Fitting a nanobody to a DUF6455 protein

A lysine projected from a helix in the middle of the binding site, with small and hydrophobic residues on one side and an acidic loop on the other. The site belonged to a DUF6455 domain-containing protein from Rhodobacterales, and the binder was a nanobody. All structures here were modelled, so every effect on binding is a prediction and not a measurement.

The target sequence, possibly a single domain of the protein, was: MTPLGDLRRHFLLVKGMAKATDTDVEGAYAAGRLDQDEWAEMVRACRGCQWTKGCEAWLDGGQGAAVAPKPCCNRARLAMVRLEEELAG

The starting nanobody was: QVQLVESGGGLVQAGGSLRLSCAASGFTNIVWRMEWYRQAPGKEREGVASIRRRGHGTRYADSVKGRFTISRDNAKNTVYLQMNSLKPEDTAVYYCNVDALTSAYGDRNYWGQGTQVTVSA

Backbone model:
């Protein structure tokens, strides 16, 4: 059983992954498509992630992608945020 | 070395058009967002238009909607601002801003030197 990761570290990793995958979570929040509880769940999922070192390396590599890497716990949620934005516009 | 090179400013009569360009070079990181800001004499700098890496999520200030169009060429890391139906109140120094993800834990904003746009009555 792995203890949960640091809150601030994973909050920043979620923000970084969103930017690296062209996902405007701030805009979604402002528009009401993403609420405070959903934000908290994204961070909590990331805190339980077994791939934290890989995530850091991928983000530091500066490549980004259209979709988050498969090991990312927020891959599906980030994809849904992008889809909802496209449908809203 | 990170470099932002703005061009396209000048003097134009009301009703005219200008196209601004901002070429961003030297970035090894994700350029998440590119934006145009402007600052008129005696006023605070204000956002004009914004565009994300994939050309989605364009946003405009209410005062320029329908007249200005932001676009982006990712192969060149260049952002454009097409300004049509210009008005004297559009007179300002226009600045390019780049928001780049610099590490897993941070981002940084980079600013150009600005280009003057003057719209005469």
């Amino acid at each position: 059983m792995t203890p949960l990761g640091d809150l601030r570290r994973h909050f920043l990793l979620v923000k970084g992954m969103a930017k690296a995958t062209d996902t405007d979570v701030e805009g979604a929040y402002a528009a009401g498509r993403l609420d405070q509880d959903e934000w908290a769940e994204m961070v909590r999922a990331c805190r339980g992630c077994q791939w934290t070192k890989g995530c850091e390396a991928w983000l530091d590599g500066g490549q980004g992608a259209a979709v988050a890497p498969k090991p990312c716990c927020n891959r599906a949620r980030l994809a849904m945020v992008r889809l909802e934005e496209e449908l809203a516009g | 070395q990170v470099q932002l090179v703005e061009s396209g400013g000048g003097l134009v009569q009301a009703g005219g058009s200008l196209r601004l360009s901002c070429a961003a070079s030297g970035f090894t990181n994700i350029v998440w967002r590119m934006e145009w800001y402007r600052q008129a004499p005696g006023k605070e700098r204000e956002g004009v238009a914004s565009i994300r890496r994939r050309g989605h999520g364009t946003r405009y200030a209410d005062s320029v909607k329908g007249r200005f169009t932001i676009s982006r060429d990712n192969a060149k890391n260049t952002v454009y601002l097409q300004m049509n139906s210009l008005k004297p109140e559009d007179t300002a120094v226009y600045y390019c801003n780049v928001d780049a993800l610099t590490s897993a834990y941070g981002d940084r904003n980079y600013w150009g030197q600005g280009t003057q746009v003057t719209v005469s009555a």

Numbering runs sequentially along each chain, not by an antibody scheme. In the starting model, the target's K19 formed salt bridges with D99 and D107 of the binder's CDR3. In the same loop, L101 lay against target G16 and A20, while Y105 rested on L12 and L13 and hydrogen-bonded to R9 and E56. From CDR2, R52 paired with the target's D22, D24 and E85. From CDR1, W32 covered target K19 and D22 to D24, and I30 met A20, Q63 and G64. Each variant was built on, and compared with, the best design so far, called the template.

The first variant combined R to S at position 54, in CDR2, with S to G at position 103, in CDR3, and gave a predicted gain. R54 had only leaned on the target's D22, whereas serine added a hydrogen bond to it. G103 remained at the fringe, grazing target L59 and D60, and the binder's L101 moved from G16 to K19. Either substitution could have been responsible, and both entered the template.

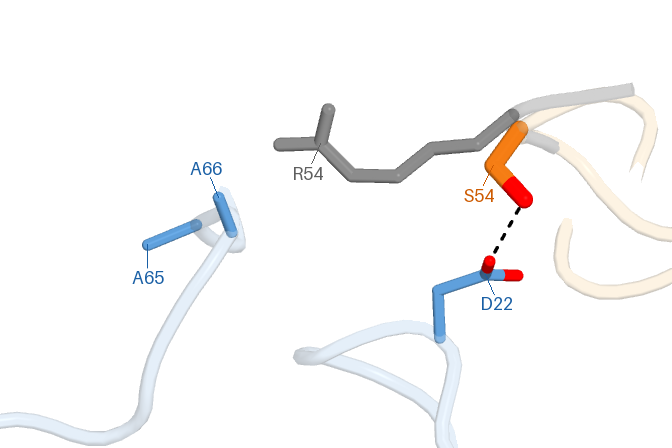
R to S at position 54 near target D22, with the old side chain in gray, the new one in orange and target residues in blue. Throughout, dashed lines are the polar contacts of just the one model drawn; the text counts only contacts that most of the models share.

With I to E at position 30 and Y to V at position 105, predicted binding was reduced. Glutamate exchanged the isoleucine's contacts with target A20 and G62 to G64 for a hydrogen bond to the G64 backbone. Valine kept none of the tyrosine's hydrogen bonds or hydrophobic contacts, and the binder's W32 slipped off D22 and T23. Losing nonpolar contact at both positions was a plausible cause, though their shares could not be separated.

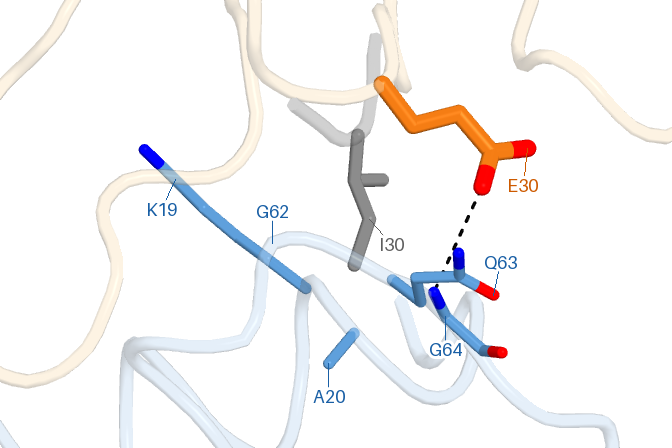
I to E at position 30, beside target A20 and G62 to G64.

Changing D to N at position 99 made the modelled interaction stronger. The salt bridge to target K19 became a hydrogen bond, and the binder's N29, in CDR1, now hydrogen-bonded to the backbone of target L59 and lay against G62. Since D107 already supplied a countercharge for K19, a neutral amide may have served the lysine without crowding negative charges together. N99 was carried forward.

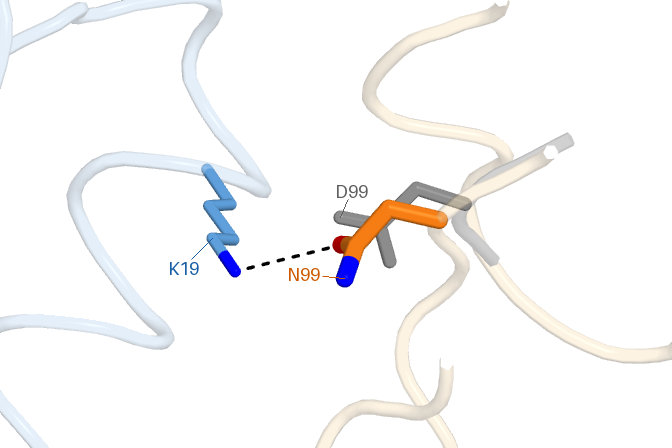
D to N at position 99, next to target K19.

G to E at position 103 brought a large predicted loss. Glycine had brushed target L59 and D60, but glutamate found no lasting partner. Although the binder's Y105 gained contacts with those residues, N29 lost its hold. A carboxylate near D60 may have been unfavorable, or the loop may have needed glycine's backbone freedom.

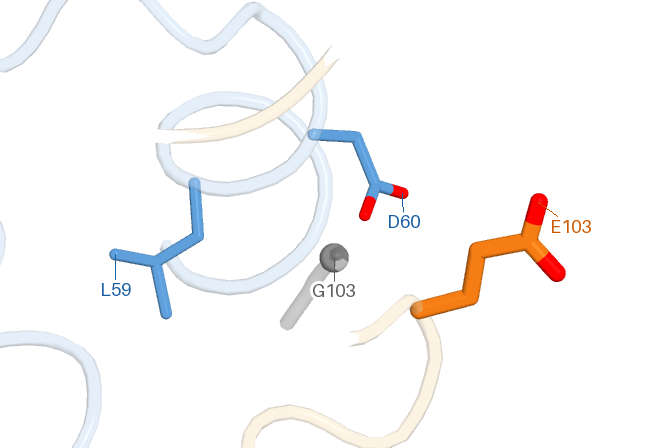
G to E at position 103, near target L59 and D60.

The variant with D to Y at position 107 was predicted to bind much worse. The salt bridge to target K19 disappeared, tyrosine made no stable contact in its place, and the binder's N29 again let go. With position 99 already neutral, this substitution removed the lysine's remaining acidic partner, which probably explained the cost.

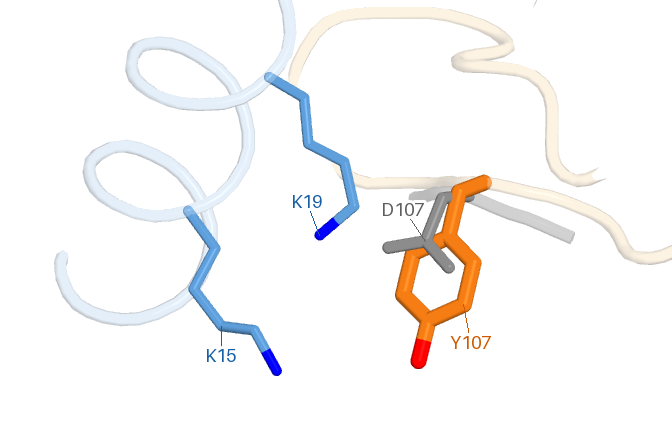
D to Y at position 107, with target K15 and K19.

Predicted affinity was far lower after R to E at position 52. Arginine had formed salt bridges across the target's D22, D24 and E85, whereas glutamate put a negative charge close to D24 and E85. Attraction had presumably become repulsion, and new contacts from the binder's R53 and H56 did not compensate.

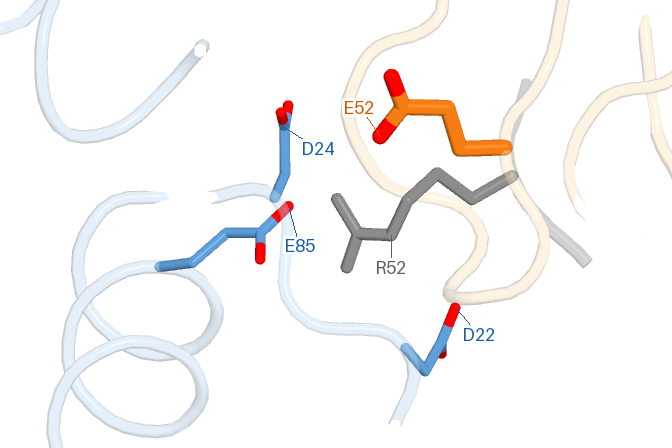
R to E at position 52, facing target D22, D24 and E85.

A to P at position 104, in CDR3, left predicted binding essentially unchanged. Alanine had sat against target E56 and L59 and made a backbone hydrogen bond to D60. Proline, which has no backbone NH, lost that bond but rested against E56, L59 and D60. The added contact or a stiffer loop may have offset the loss. The template kept alanine.

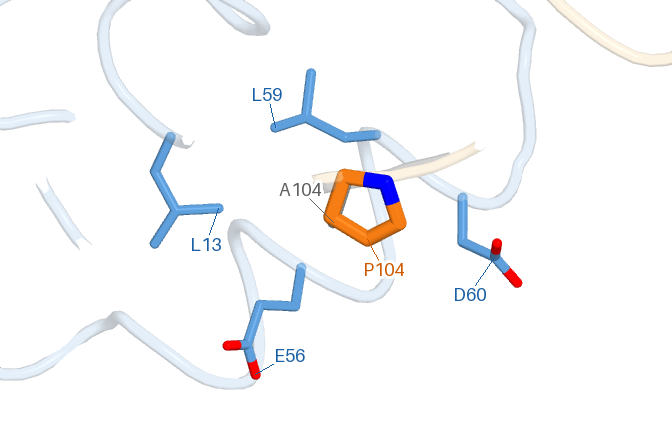
A to P at position 104, near target E56, L59 and D60.

For R to N at position 52, the modelled interaction was weaker. A hydrogen bond to target E86 replaced the arginine's salt bridges. The binder's R33 picked up a salt bridge to E85, but W32 left K19 and N29 lost its contacts. Neutral asparagine cost less than glutamate had, consistent with an acidic patch that favored positive charge and penalized negative charge.

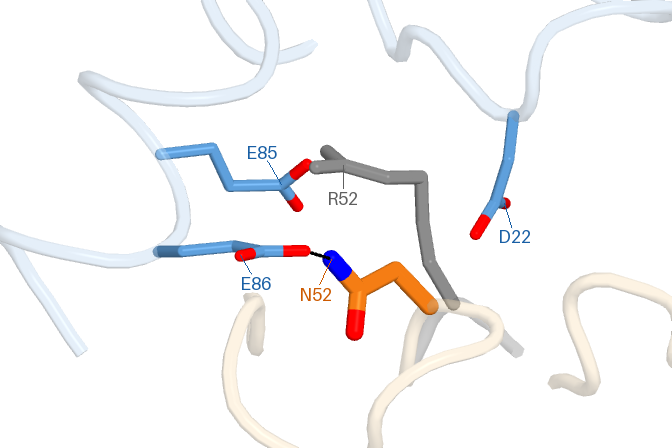
R to N at position 52 with target D22, E85 and E86, the old binder laid onto the new pose.

Pairing N to V at position 99 with Y to T at position 105 produced a large predicted loss. Valine could not preserve the hydrogen bond to target K19. Threonine still touched L12 and L13 but no longer bonded to R9 and E56, probably being too short. The binder's N29 also disengaged. Both substitutions removed polar contacts, so neither could be blamed alone.

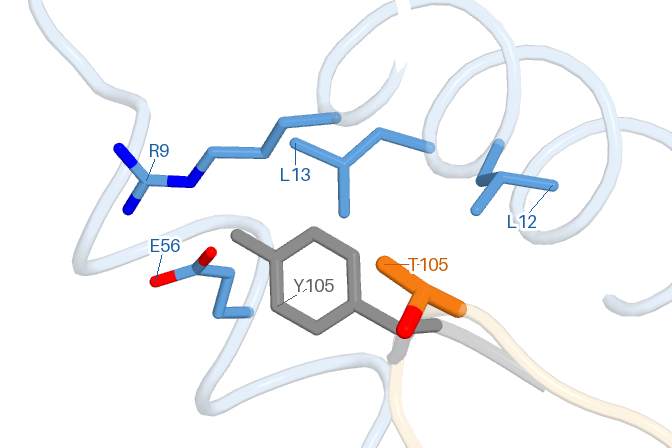
Y to T at position 105, among target R9, L12, L13 and E56.

G to S at position 103 lowered predicted affinity. Serine only grazed target D60, much as glycine had grazed L59 and D60, but the binder's N29 contacts were lost. Because this reversed just one of the first variant's substitutions, it suggested that glycine had contributed to that gain. With both serine and glutamate faring worse, loop conformation was a likelier explanation than charge alone.

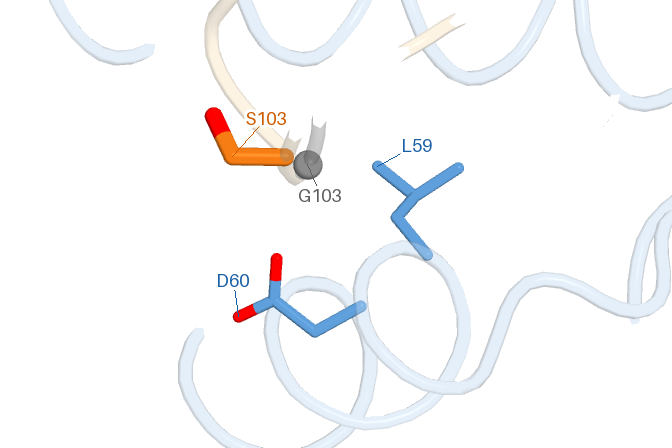
G to S at position 103, near target L59 and D60.

A variant carrying N to H at position 29 and L to H at position 101 was predicted to bind far worse. H29 lost the hydrogen bond to the target's L59 backbone and scarcely reached G62. H101 met G16 instead of K19 and A20. The rigid, polar rings may have fitted poorly, although their separate effects were unknown.

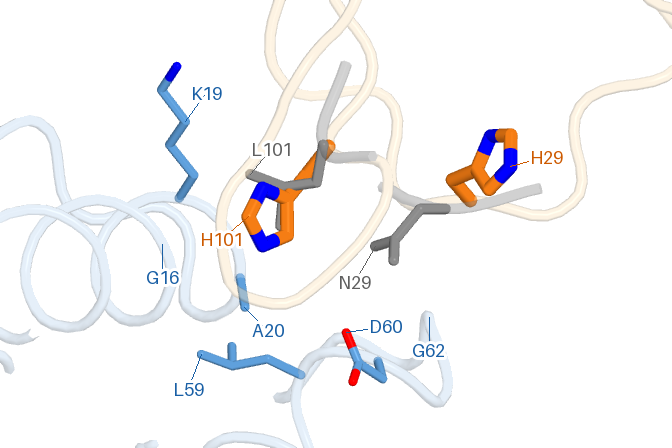
L to H at position 101 and N to H at position 29, with target G16, K19, A20, L59 and G62.

L to F at position 101 sharply reduced predicted binding. Leucine had nestled against target K19 and A20, while phenylalanine lay on G16 and L59. In CDR1, N29 lost its contacts and I30 left G64. Hydrophobicity alone was apparently not enough, and the broader ring may have disturbed the neighboring loop.

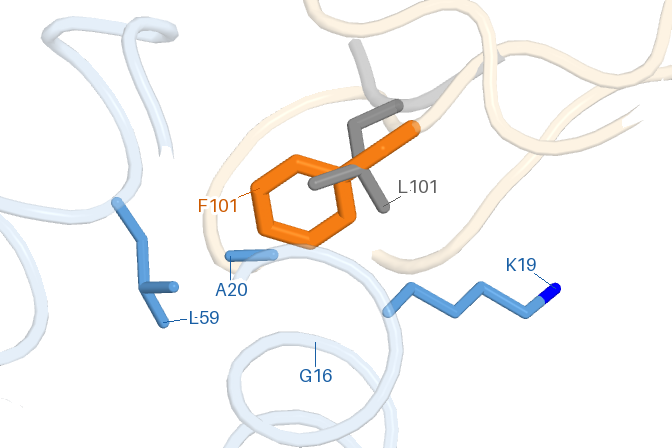
L to F at position 101, among target G16, K19, A20 and L59.

The modelled interaction became much weaker with N to F at position 29. Phenylalanine could not replace the amide's hydrogen bond to the target's L59 backbone and made no persistent contact. The nanobody shifted, with I30 leaving target Q63 and G64 while R33 paired with D22 and E85. As with histidine, a ring seemed ill suited to a place that a small amide had filled.

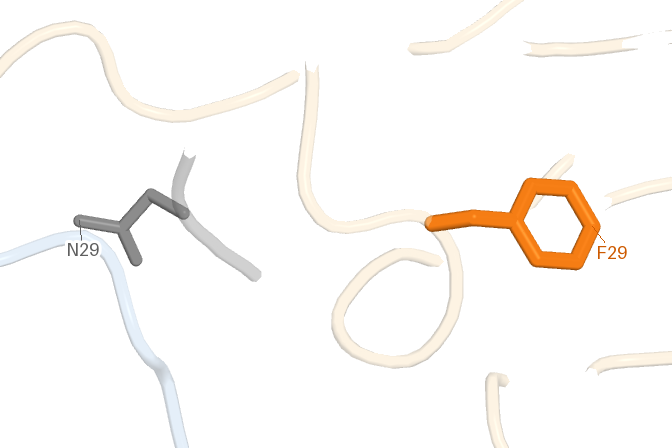
N to F at position 29, with the old binder laid onto the new pose.

I to V at position 30 improved predicted binding. In the template, isoleucine had lain against the target's Q63 and G64, whereas valine, one carbon smaller, rested on A20. It may have sat more comfortably against the helix, though the contacts did not fully explain the gain. V30 joined the template.

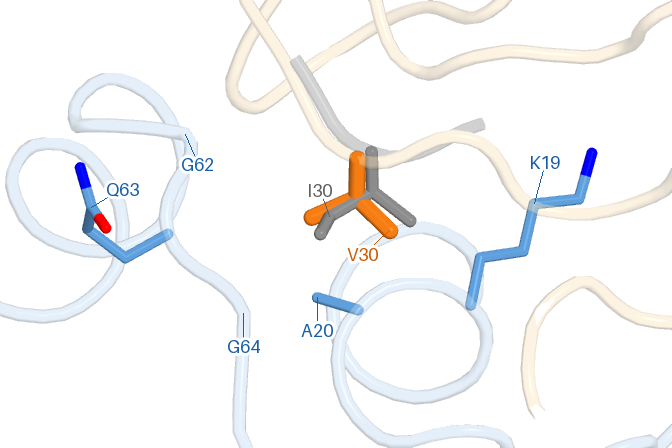
I to V at position 30, near target A20, Q63 and G64.

After V to F at position 30, predicted affinity was much lower. Phenylalanine kept the contact with target A20, added K19 and G64, and made a backbone hydrogen bond with G62. However, the binder's N29 and N99 lost their hydrogen bonds to L59 and K19. The bulky side chain appeared to win its own contacts at the expense of other residues.

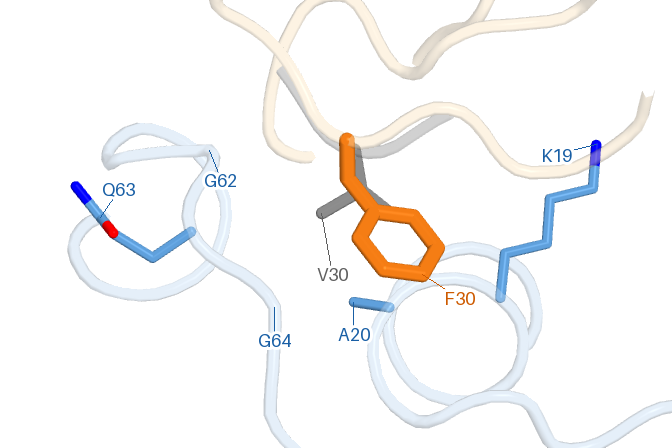
V to F at position 30, with target K19, A20, G62 and G64.

V to D at position 30 together with D to V at position 107 gave a large predicted loss. The complex could not be modelled with confidence, so no new contacts could be assigned. The substitutions put a charge where valine had met target A20 and removed the acid that had paired with K19, and either could have been damaging.

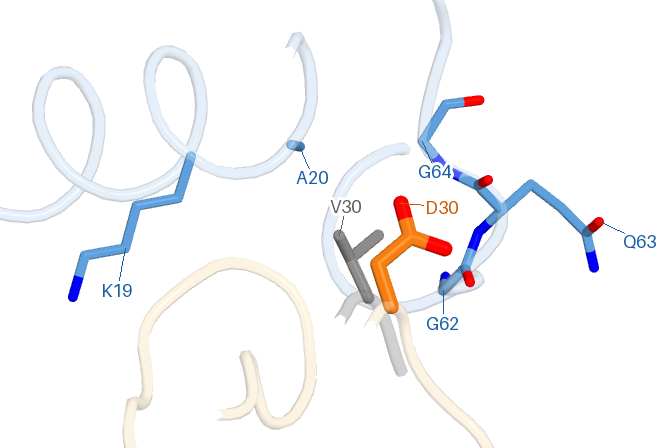
V to D at position 30 near target K19 and A20, with the variant laid onto the template's pose.

The best design overall carried V30, S54, N99 and G103. It was predicted to bind far better than the starting nanobody, and its interface was modelled with confidence.

Its sequence was: QVQLVESGGGLVQAGGSLRLSCAASGFTNVVWRMEWYRQAPGKEREGVASIRRSGHGTRYADSVKGRFTISRDNAKNTVYLQMNSLKPEDTAVYYCNVNALTGAYGDRNYWGQGTQVTVSA

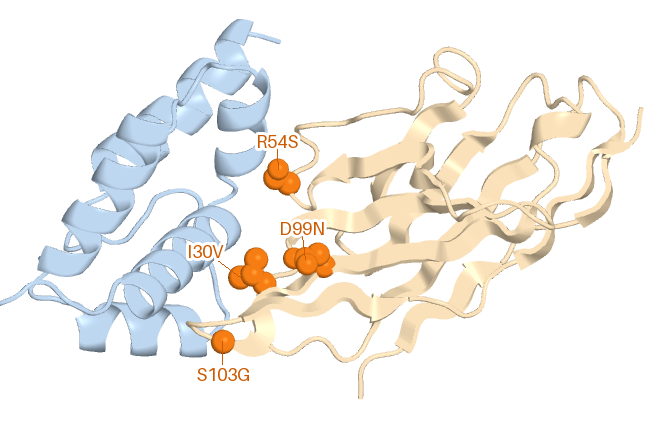
The final complex, with the target in pale blue, the binder in pale orange and side chains that differ from the start as orange spheres.

Overall, the predictions favored a binder that met the target's K19 with an acid at position 107 and a neutral amide at 99, and met the acidic D22, D24 and E85 with arginine at 52. Near target A20 they favored modest aliphatic side chains, valine at 30 and leucine at 101. They also favored asparagine at 29, bonded to the target's L59 backbone, and glycine at 103, while position 104 accepted alanine or proline. The binder's W32, S54 and Y105 all contributed contacts, but W32 was never varied and the others were never changed alone. The substitutions to avoid, by these predictions, were aromatic rings at 29, 30 or 101, acids at 52 or 103, and any that left K19 without its salt bridge.